# Designing a nanobody against a PqqD family protein

The target, a PqqD family protein from Thermoplasmata: MKKLNLKLKPIRQIDWIEENGLIRLKVIKFRSRLGQWLCRCFKRPNYFFINLDEIGSFIWKKCNGKNTIEEILQELEEKYGKEMMKERLIIFLQMLEKYGYIRYEE

The starting binder, a nanobody of 117 residues: QVQLQESGGGLVQAGGSLRLSCAASGSIESLYRVGWYRQAPGKQRELVAVIEFGKLLYADSVKGRFTISRDNAKNTVYLQMDSLRPEDTAVYYCNAQLFPFINVSYWGQGTQVTVSS

Computed backbone of the complex, before any changes:
């Protein structure tokens, strides 16, 4: 697993909604005018949701560009326990960054 | 999406052995967590054994009797069940997760294991 710089500050890059305390990421399917037109023509939404669980929702709320990954990890370990938490957090953030849902700032 | 197919269940006498298989429609190397749960009638579904980041985790009730393993070349996860007891009777489900903290996992249809006394 590639090591991630824990001093980086993740910043949310996409829209989301909150339902019953849980975050749902709103992911746009088509950004082209053709794709948007097709969605309107067939009356289908141009988005889908990715539903985060309780811990994922907590992390997402902290991805505001003001918290380092290390600070987020410390809060997670205190609130939810240490076992495998660092490894889980790193994979989650790497997935979010890979798909453009977050970026990093130093 | 990932599709999971369980096999290997059946009827066995107490003290016997069974080996469950779970074939996946995608690479299991990329899965964050894959493993087995079970549900007896009238009870909640419970964790039996999982592989998470290459580490093996077992429920206390099956430690020393069950062994989880995987074969990445065959995209298959196995549960070797030895020294079976009547309380192991349940439907056994294969479960996979691609990423932590996302409220989505993939389940197989289940395979019945019945242990007679």
């Amino acid at each position: 697993m590639k090591k991630l710089n824990l001093k980086l500050k993740p910043i949310r890059q996409i829209d989301w909604i909150e339902e019953n305390g849980l975050i749902r990421l709103k992911v746009i399917k088509f950004r082209s005018r053709l794709g948007q037109w097709l969605c309107r023509c067939f009356k289908r939404p141009n988005y889908f949701f990715i539903n985060l669980d309780e811990i994922g929702s907590f992390i997402w709320k902290k991805c505001n560009g003001k918290n380092t990954i290390e600070e987020i990890l410390q809060e997670l370990e205190e609130k939810y326990g240490k076992e495998m938490m660092k490894e889980r957090l790193i994979i989650f953030l790497q997935m979010l960054e890979k798909y453009g849902y977050i970026r990093y700032e130093e | 999406q990932v599709q999971l197919q369980e096999s290997g269940g059946g009827l066995v006498q107490a003290g016997g052995s069974l080996r469950l298989s779970c074939a996946a429609s995608g690479s299991i190397e990329s899965l964050y967590r894959v493993g087995w749960y079970r549900q007896a009638p009238g009870k909640q579904r419970e964790l039996v054994a999982v592989i998470e980041f290459g580490k093996l985790l077992y429920a206390d009730s099956v430690k020393g009797r069950f062994t989880i393993s995987r074969d990445n070349a065959k995209n298959t996860v196995y549960l070797q069940m030895d020294s079976l007891r009547p309380e192991d009777t349940a439907v056994y489900y294969c479960n996979a997760q691609l990423f932590p903290f996302i409220n989505v996992s993939y389940w197989g249809q289940g395979t019945q294991v019945t242990v007679s006394s």

The site combines a target strand, I50 to L52, and the adjoining D53 with helices bearing I55, G56, I59, M85, R88, I91, F92 and M95. The binder's CDR3 loop lies against both strand and helices, while CDR1 and CDR2 approach target R88. Numbering is sequential along each chain and follows no antibody scheme.

All structures and binding effects here are model predictions, and experiments might show otherwise.

## Design 1: L to K at position 57, F to Y at 99, N to T at 103

Binder L57 has no steady contact, F99 rests on target M95, and N103 touches target N51 and D53, pairing backbones with N51. This variant is predicted to bind more tightly than the starting sequence.

K57 stays free and binder Y99 keeps the methionine contact. T103 adds a hydrogen bond to the target N51 backbone, a plausible but unisolated source of the gain. This becomes the parent sequence, the best so far and the base for further changes.

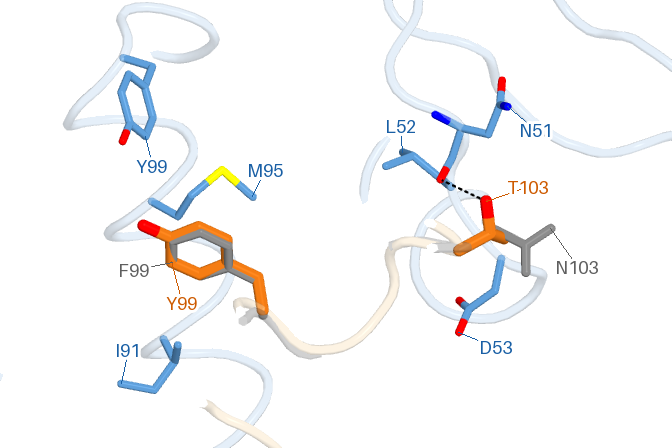
N to T at 103 and F to Y at 99 near target N51, D53 and M95, with old side chains gray, new ones orange and target residues blue. Here and below, any dashes link polar atoms that lie close in one sampled model; the discussion ignores those that don't recur across predictions.

## Design 2: P to L at position 100, F to I at 101

Binder P100 lies against target R88 and I91. F101 bonds to the target D53 backbone and fills a pocket lined by I55, G56, I59, M85, R88 and F92. The variant is expected to lose much of its affinity.

It cannot be placed reliably, so its contacts are unknown. Losing the rigid proline may unsettle CDR3.

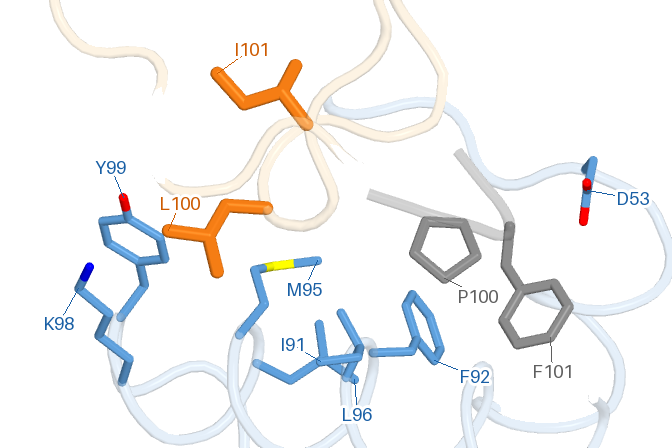
F to I at 101 and P to L at 100, overlaid on the parent's pose near target D53, I91 and F92.

## Design 3: Y to F at position 32, Y to L at 99

Binder Y32 hydrogen-bonds to target R88, and binder Y99 touches target M95. Carrying these changes, the binder is predicted to bind far worse than the parent sequence.

F32 meets target I91 and M95, and L99 meets target M95 and Y99. The hydrogen bond disappears, as do the contacts of binder F53 with target R88 and binder I102 with target I50. The new packing apparently cannot compensate.

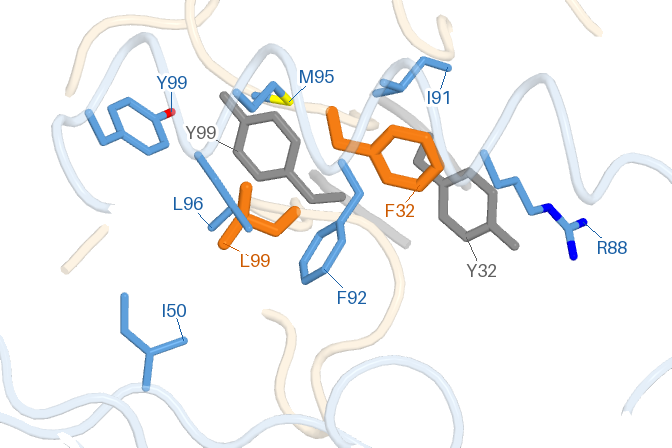
Y to L at 99 and Y to F at 32 near target R88, I91 and M95.

## Design 4: Y to D at position 32, P to G at 100

Binder Y32 and P100 both engage target R88, and the proline also touches I91. With both replaced, the binder's modelled hold loosens greatly.

No dependable structure emerges. Glycine may leave the loop too flexible, though the missing aromatic ring could also matter.

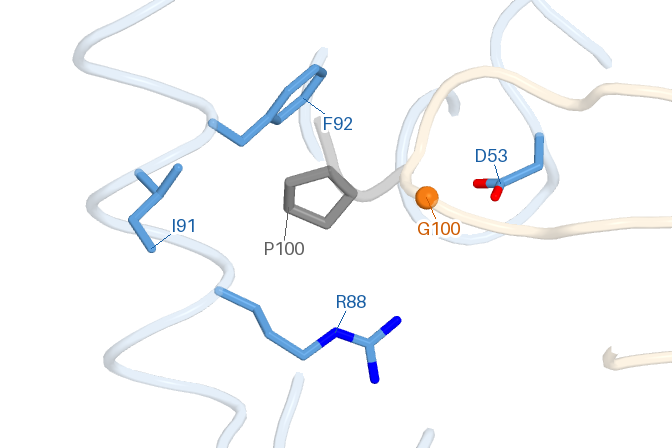
P to G at 100 near target R88, I91 and F92.

## Design 5: Y to E at position 32, Y to F at 99, T to N at 103

Binder Y32 bonds to target R88, binder Y99 touches target M95, and T103 bonds twice to target N51. The predicted effect on binding is a large reduction.

E32 forms a salt bridge with target R88, but binder E52 loses its own, suggesting that the acids compete. F99 keeps its contact, while N103 gives up the extra hydrogen bond.

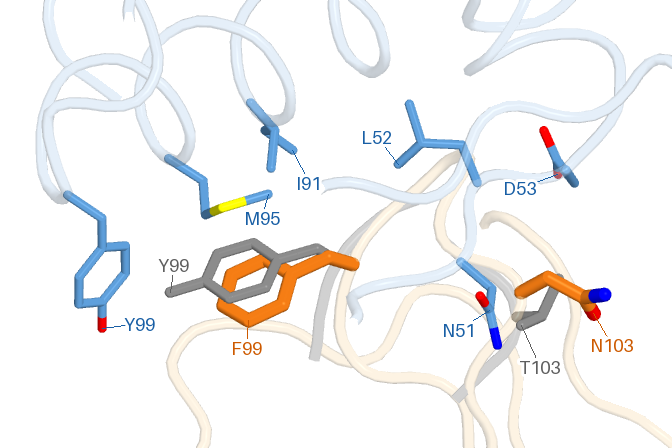
T to N at 103 and Y to F at 99 near target N51, D53 and M95.

## Design 6: Y to I at position 32, F to Y at 101

Binder Y32 bonds to target R88, and F101 occupies the pocket. After these changes, affinity is expected to decrease.

I32 trades the hydrogen bond for contact with target I91. Y101 stays in the pocket, packing against target D53 but no longer M85. Its hydroxyl may fit poorly at this largely nonpolar depth.

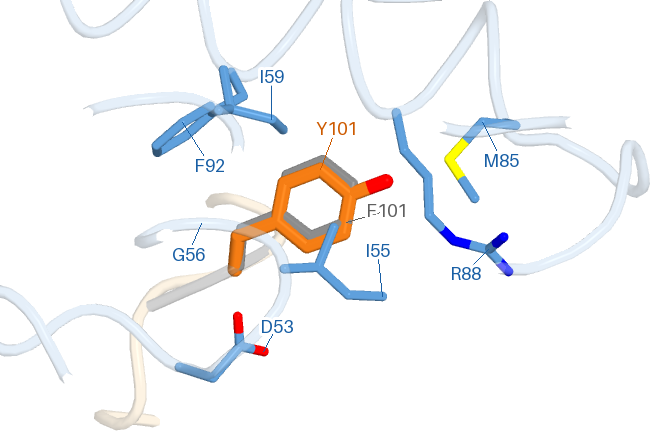
F to Y at 101 among target D53, I55, M85 and F92.

## Design 7: E to D at position 52, I to E at 102

Binder E52 forms a salt bridge with target R88, and I102 sits against target I50 and M95. The variant is predicted to bind far less tightly than the parent sequence.

D52 only grazes the arginine, and E102 makes scant contact with the target strand. Although binder Q1 and Y99 gain contacts, F53 and P100 lose theirs with target R88. Aspartate is probably too short, and glutamate ill suited to a hydrophobic patch.

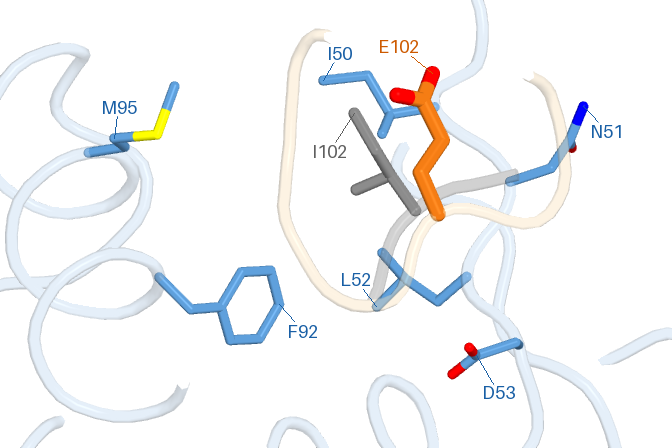
I to E at 102 near target I50, F92 and M95.

## Design 8: E to Q at position 52, Y to L at 99, T to L at 103

Binder E52, Y99 and T103 engage target R88, M95 and N51, respectively. The variant is expected to lose affinity.

The binder shifts. L99 reaches target I50, F92, M95 and Y99, and L103 adds target L22 but loses the extra hydrogen bond. Q52 has no stable partner, and binder Y32 stops bonding to target R88. Broader hydrophobic contact seems a poor exchange for these polar links.

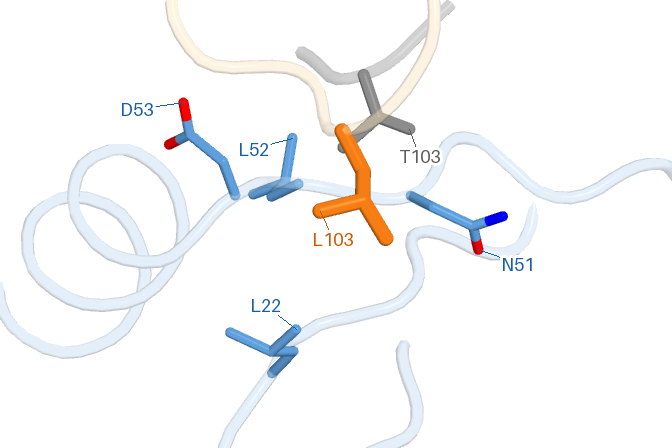
T to L at 103 near target L22, N51 and D53.

## Design 9: Y to K at position 32, F to L at 101

Binder Y32 and the pocket residue F101 both contact target R88. Carrying lysine and leucine there, the binder is computed to bind far worse.

Its placement is too uncertain to read contacts from. Repulsion between K32 and the target arginine is one possible cause.

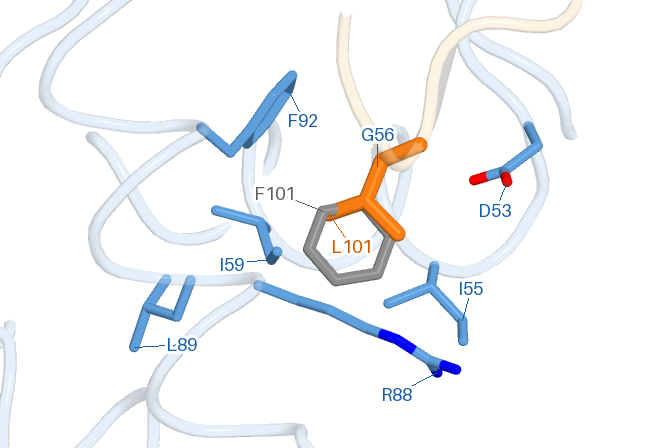
F to L at 101 near target I55, R88 and F92.

## Design 10: F to S at position 101, V to L at 104

Binder F101 fills the pocket, whereas V104 makes no lasting contact. With these changes, the predicted hold on the target tightens.

S101 keeps the backbone bond to target D53, touches F92 and hydrogen-bonds to R88. Binder Y99 gains contact with target Y99, binder E52 loses its salt bridge, and L104 remains free. The new bond may offset the lost ring, but the contacts do not fully explain the gain. This is the new parent sequence.

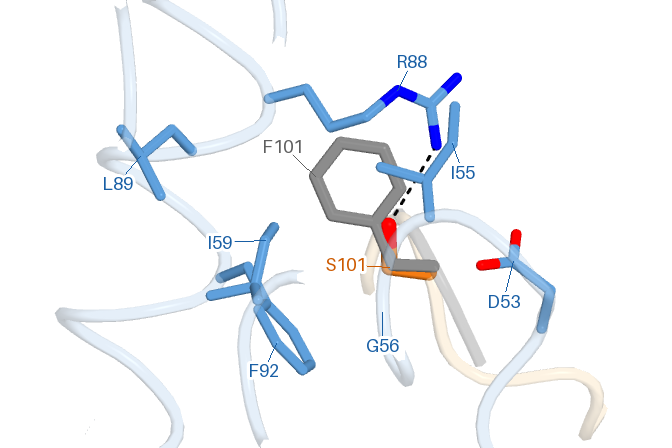
F to S at 101 near target D53, R88 and F92.

## Design 11: S to F at position 101, T to D at 103

Binder S101 bonds to target D53 and R88, and T103 lies against target N51 and D53. Judged against the new parent, the computed effect is a reduction in binding.

F101 refills the pocket, and binder E52 and K57 gain salt bridges to target R88 and E83. However, D103 lacks threonine's extra bond and puts an acid beside target D53, which may outweigh those gains.

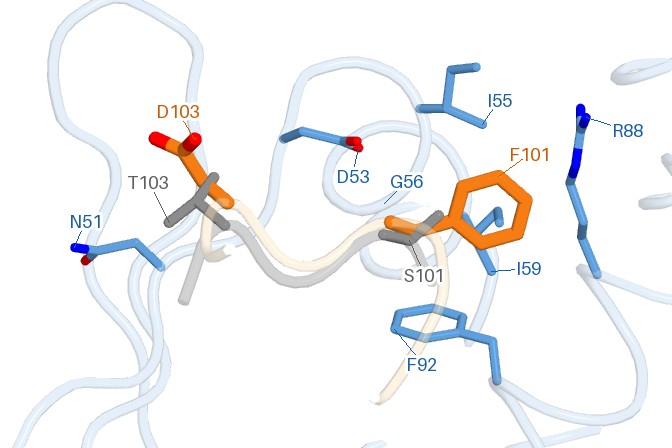
S to F at 101 and T to D at 103 near target N51, D53 and F92.

## Design 12: F to I at position 53, S to F at 101

Binder F53 covers target M84, E87, R88 and I91, while S101 bonds to target D53 and R88. Following these changes, affinity is expected to increase.

I53 touches the same residues, and F101 fills the pocket. Binder E29 gains a salt bridge to target K98 and a hydrogen bond to target Y99, while binder Y32 now leans on target R88 without bonding. Since design 11 also restores F101, the difference probably reflects a better fit of I53, the retention of T103, or both. This becomes the parent sequence.

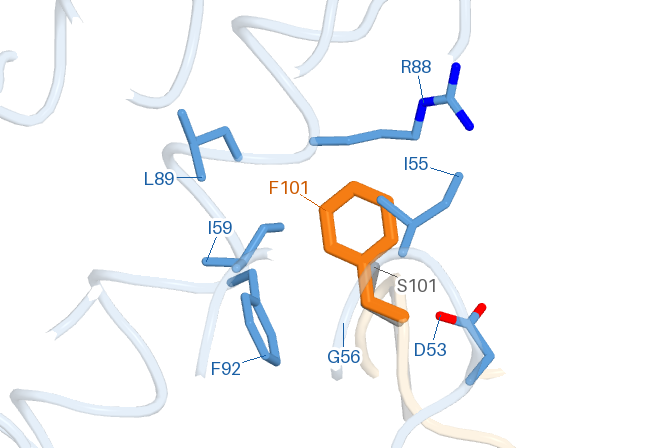
S to F at 101 among target I55, I59, R88 and F92.

## Design 13: Y to H at position 32, Y to N at 99

These binder tyrosines rest on target R88 and M95, respectively. The variant is predicted to bind much less tightly than its parent.

H32 and N99 keep those partners, but binder I53, K57 and T103 lose contacts with target R88, E83 and N51, respectively. The smaller side chains may support the surrounding interface less well.

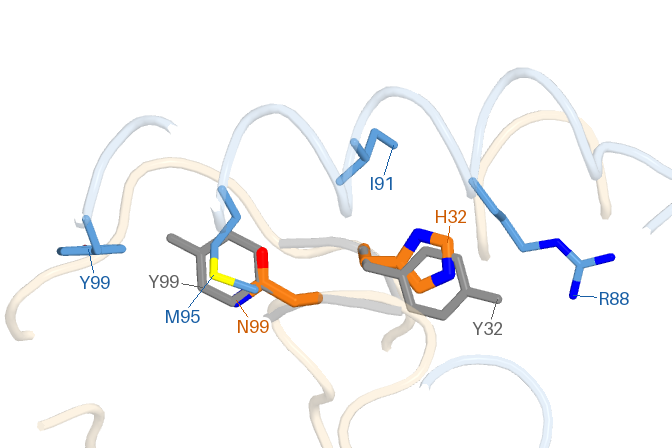
Y to N at 99 and Y to H at 32 near target R88 and M95.

## Design 14: Y to F at position 32, F to Y at 101

Binder Y32 leans on target R88, and F101 reaches target M85 within the pocket. The variant is expected to lose affinity.

F32 keeps its contact, while Y101 again exchanges packing against target M85 for D53. Binder E52 regains its salt bridge as K57 loses one. The echo of design 6 suggests that the pocket disfavors tyrosine, although both designs also alter position 32.

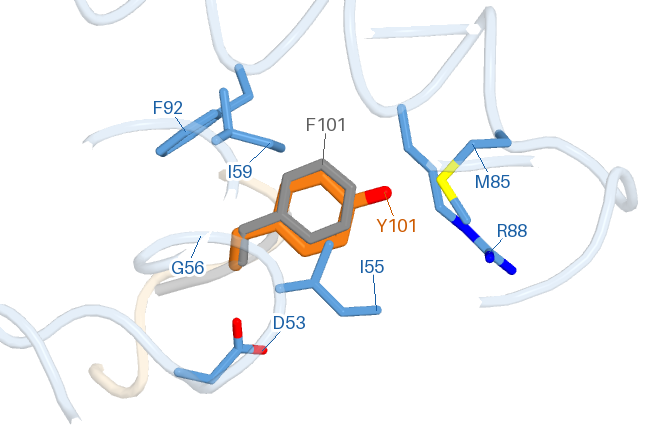
F to Y at 101 among target D53, I59, M85 and F92.

## Design 15: E to L at position 29, K to E at 55, Y to N at 99

Binder E29 engages target K98 and Y99, K55 pairs with target E83 and touches M84, and binder Y99 meets target M95. Carrying these changes, the binder is modelled as binding worse.

L29 has no steady partner, E55 keeps only target M84, and N99 stays on target M95. Losing two salt bridges probably costs more than the one regained by binder E52 repays.

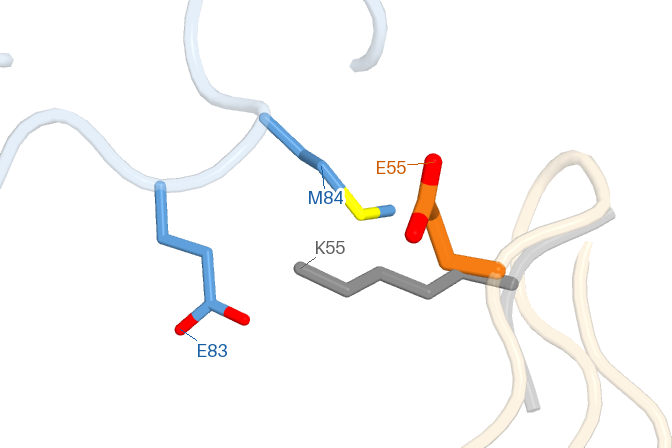
K to E at 55 beside target E83 and M84.

## Design 16: Y to R at position 32, F to M at 101, I to T at 102

Binder Y32 touches target R88, F101 sits in the pocket, and I102 covers target I50 and M95. With all three replaced, the predicted hold loosens sharply.

The model finds no trustworthy arrangement. Charge repulsion at position 32 and reduced hydrophobic contact in CDR3 are possible explanations.

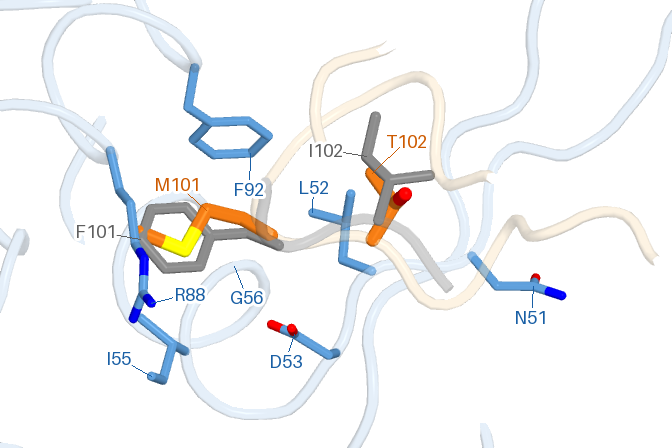
F to M at 101 and I to T at 102 near target L52, D53 and F92.

## Design 17: K to R at position 55, K to P at 57, Y to D at 99

Both binder lysines form salt bridges with target E83, and binder Y99 touches target M95. The modelled effect is weaker binding.

R55 keeps its bridge but approaches the like charge of target R88, P57 loses its bridge, and D99 sets a charge against the methionine. Any of these could outweigh the bonds that binder Y32 and E52 regain with target R88.

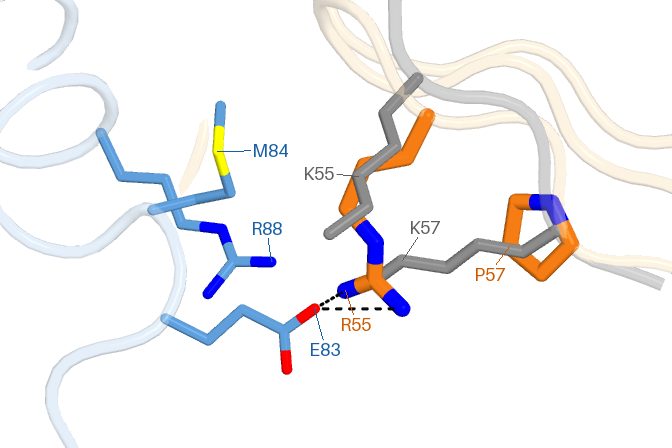
K to R at 55 and K to P at 57 near target E83, M84 and R88.

## Design 18: Y to R at position 32, I to L at 53, Y to A at 99

Binder Y32 touches target R88, I53 spans target M84, E87, R88 and I91, and binder Y99 meets target M95. Given these changes, affinity is expected to fall steeply.

R32 finds no stable partner, perhaps repelled by target R88. L53 retains only target M84 and I91, and A99 still touches target M95. Thinner packing around the target arginine may contribute to the loss.

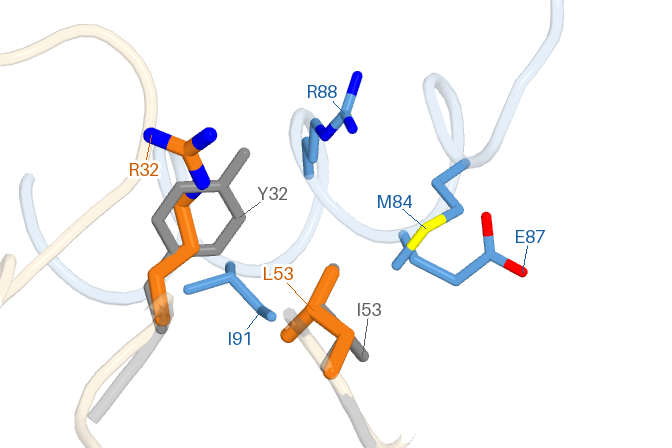
I to L at 53 and Y to R at 32 near target M84, E87, R88 and I91.

## The final sequence and what the target wants

The best overall is design 12: QVQLQESGGGLVQAGGSLRLSCAASGSIESLYRVGWYRQAPGKQRELVAVIEIGKLKYADSVKGRFTISRDNAKNTVYLQMDSLRPEDTAVYYCNAQLYPFITLSYWGQGTQVTVSS

It carries F to I at position 53, L to K at 57, F to Y at 99, N to T at 103 and V to L at 104, and is predicted to bind far better than the starting sequence.

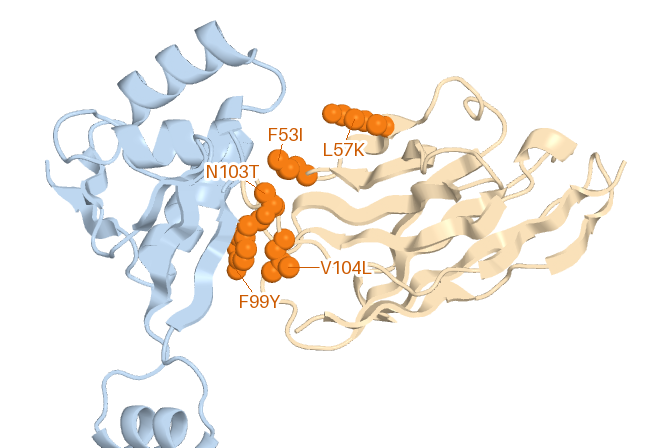
The final complex, with the target pale blue, the binder pale orange and side chains that differ from the start as orange spheres.

The predictions favor a CDR3 that pairs its backbone with target D53 and N51 through positions 101 and 103. They favor tyrosine at binder position 99 against target M95, proline at 100, hydrophobic isoleucine at 102, and threonine at 103 with its extra hydrogen bond. Position 101 accepts pocket-filling phenylalanine or, at least alongside L104, hydrogen-bonding serine.

Outside CDR3, they favor tyrosine at 32 and isoleucine at 53 against target R88, with glutamate retained at 52. Complementary charges line the rim, where binder K55 and K57 face target E83 and binder E29 faces target K98.

The predictions argue against replacing binder Y32 or P100, placing acids at 55, 102 or 103, shrinking the side chain at 99, or putting tyrosine at 101. Every design combines changes, so each of these preferences remains an inference.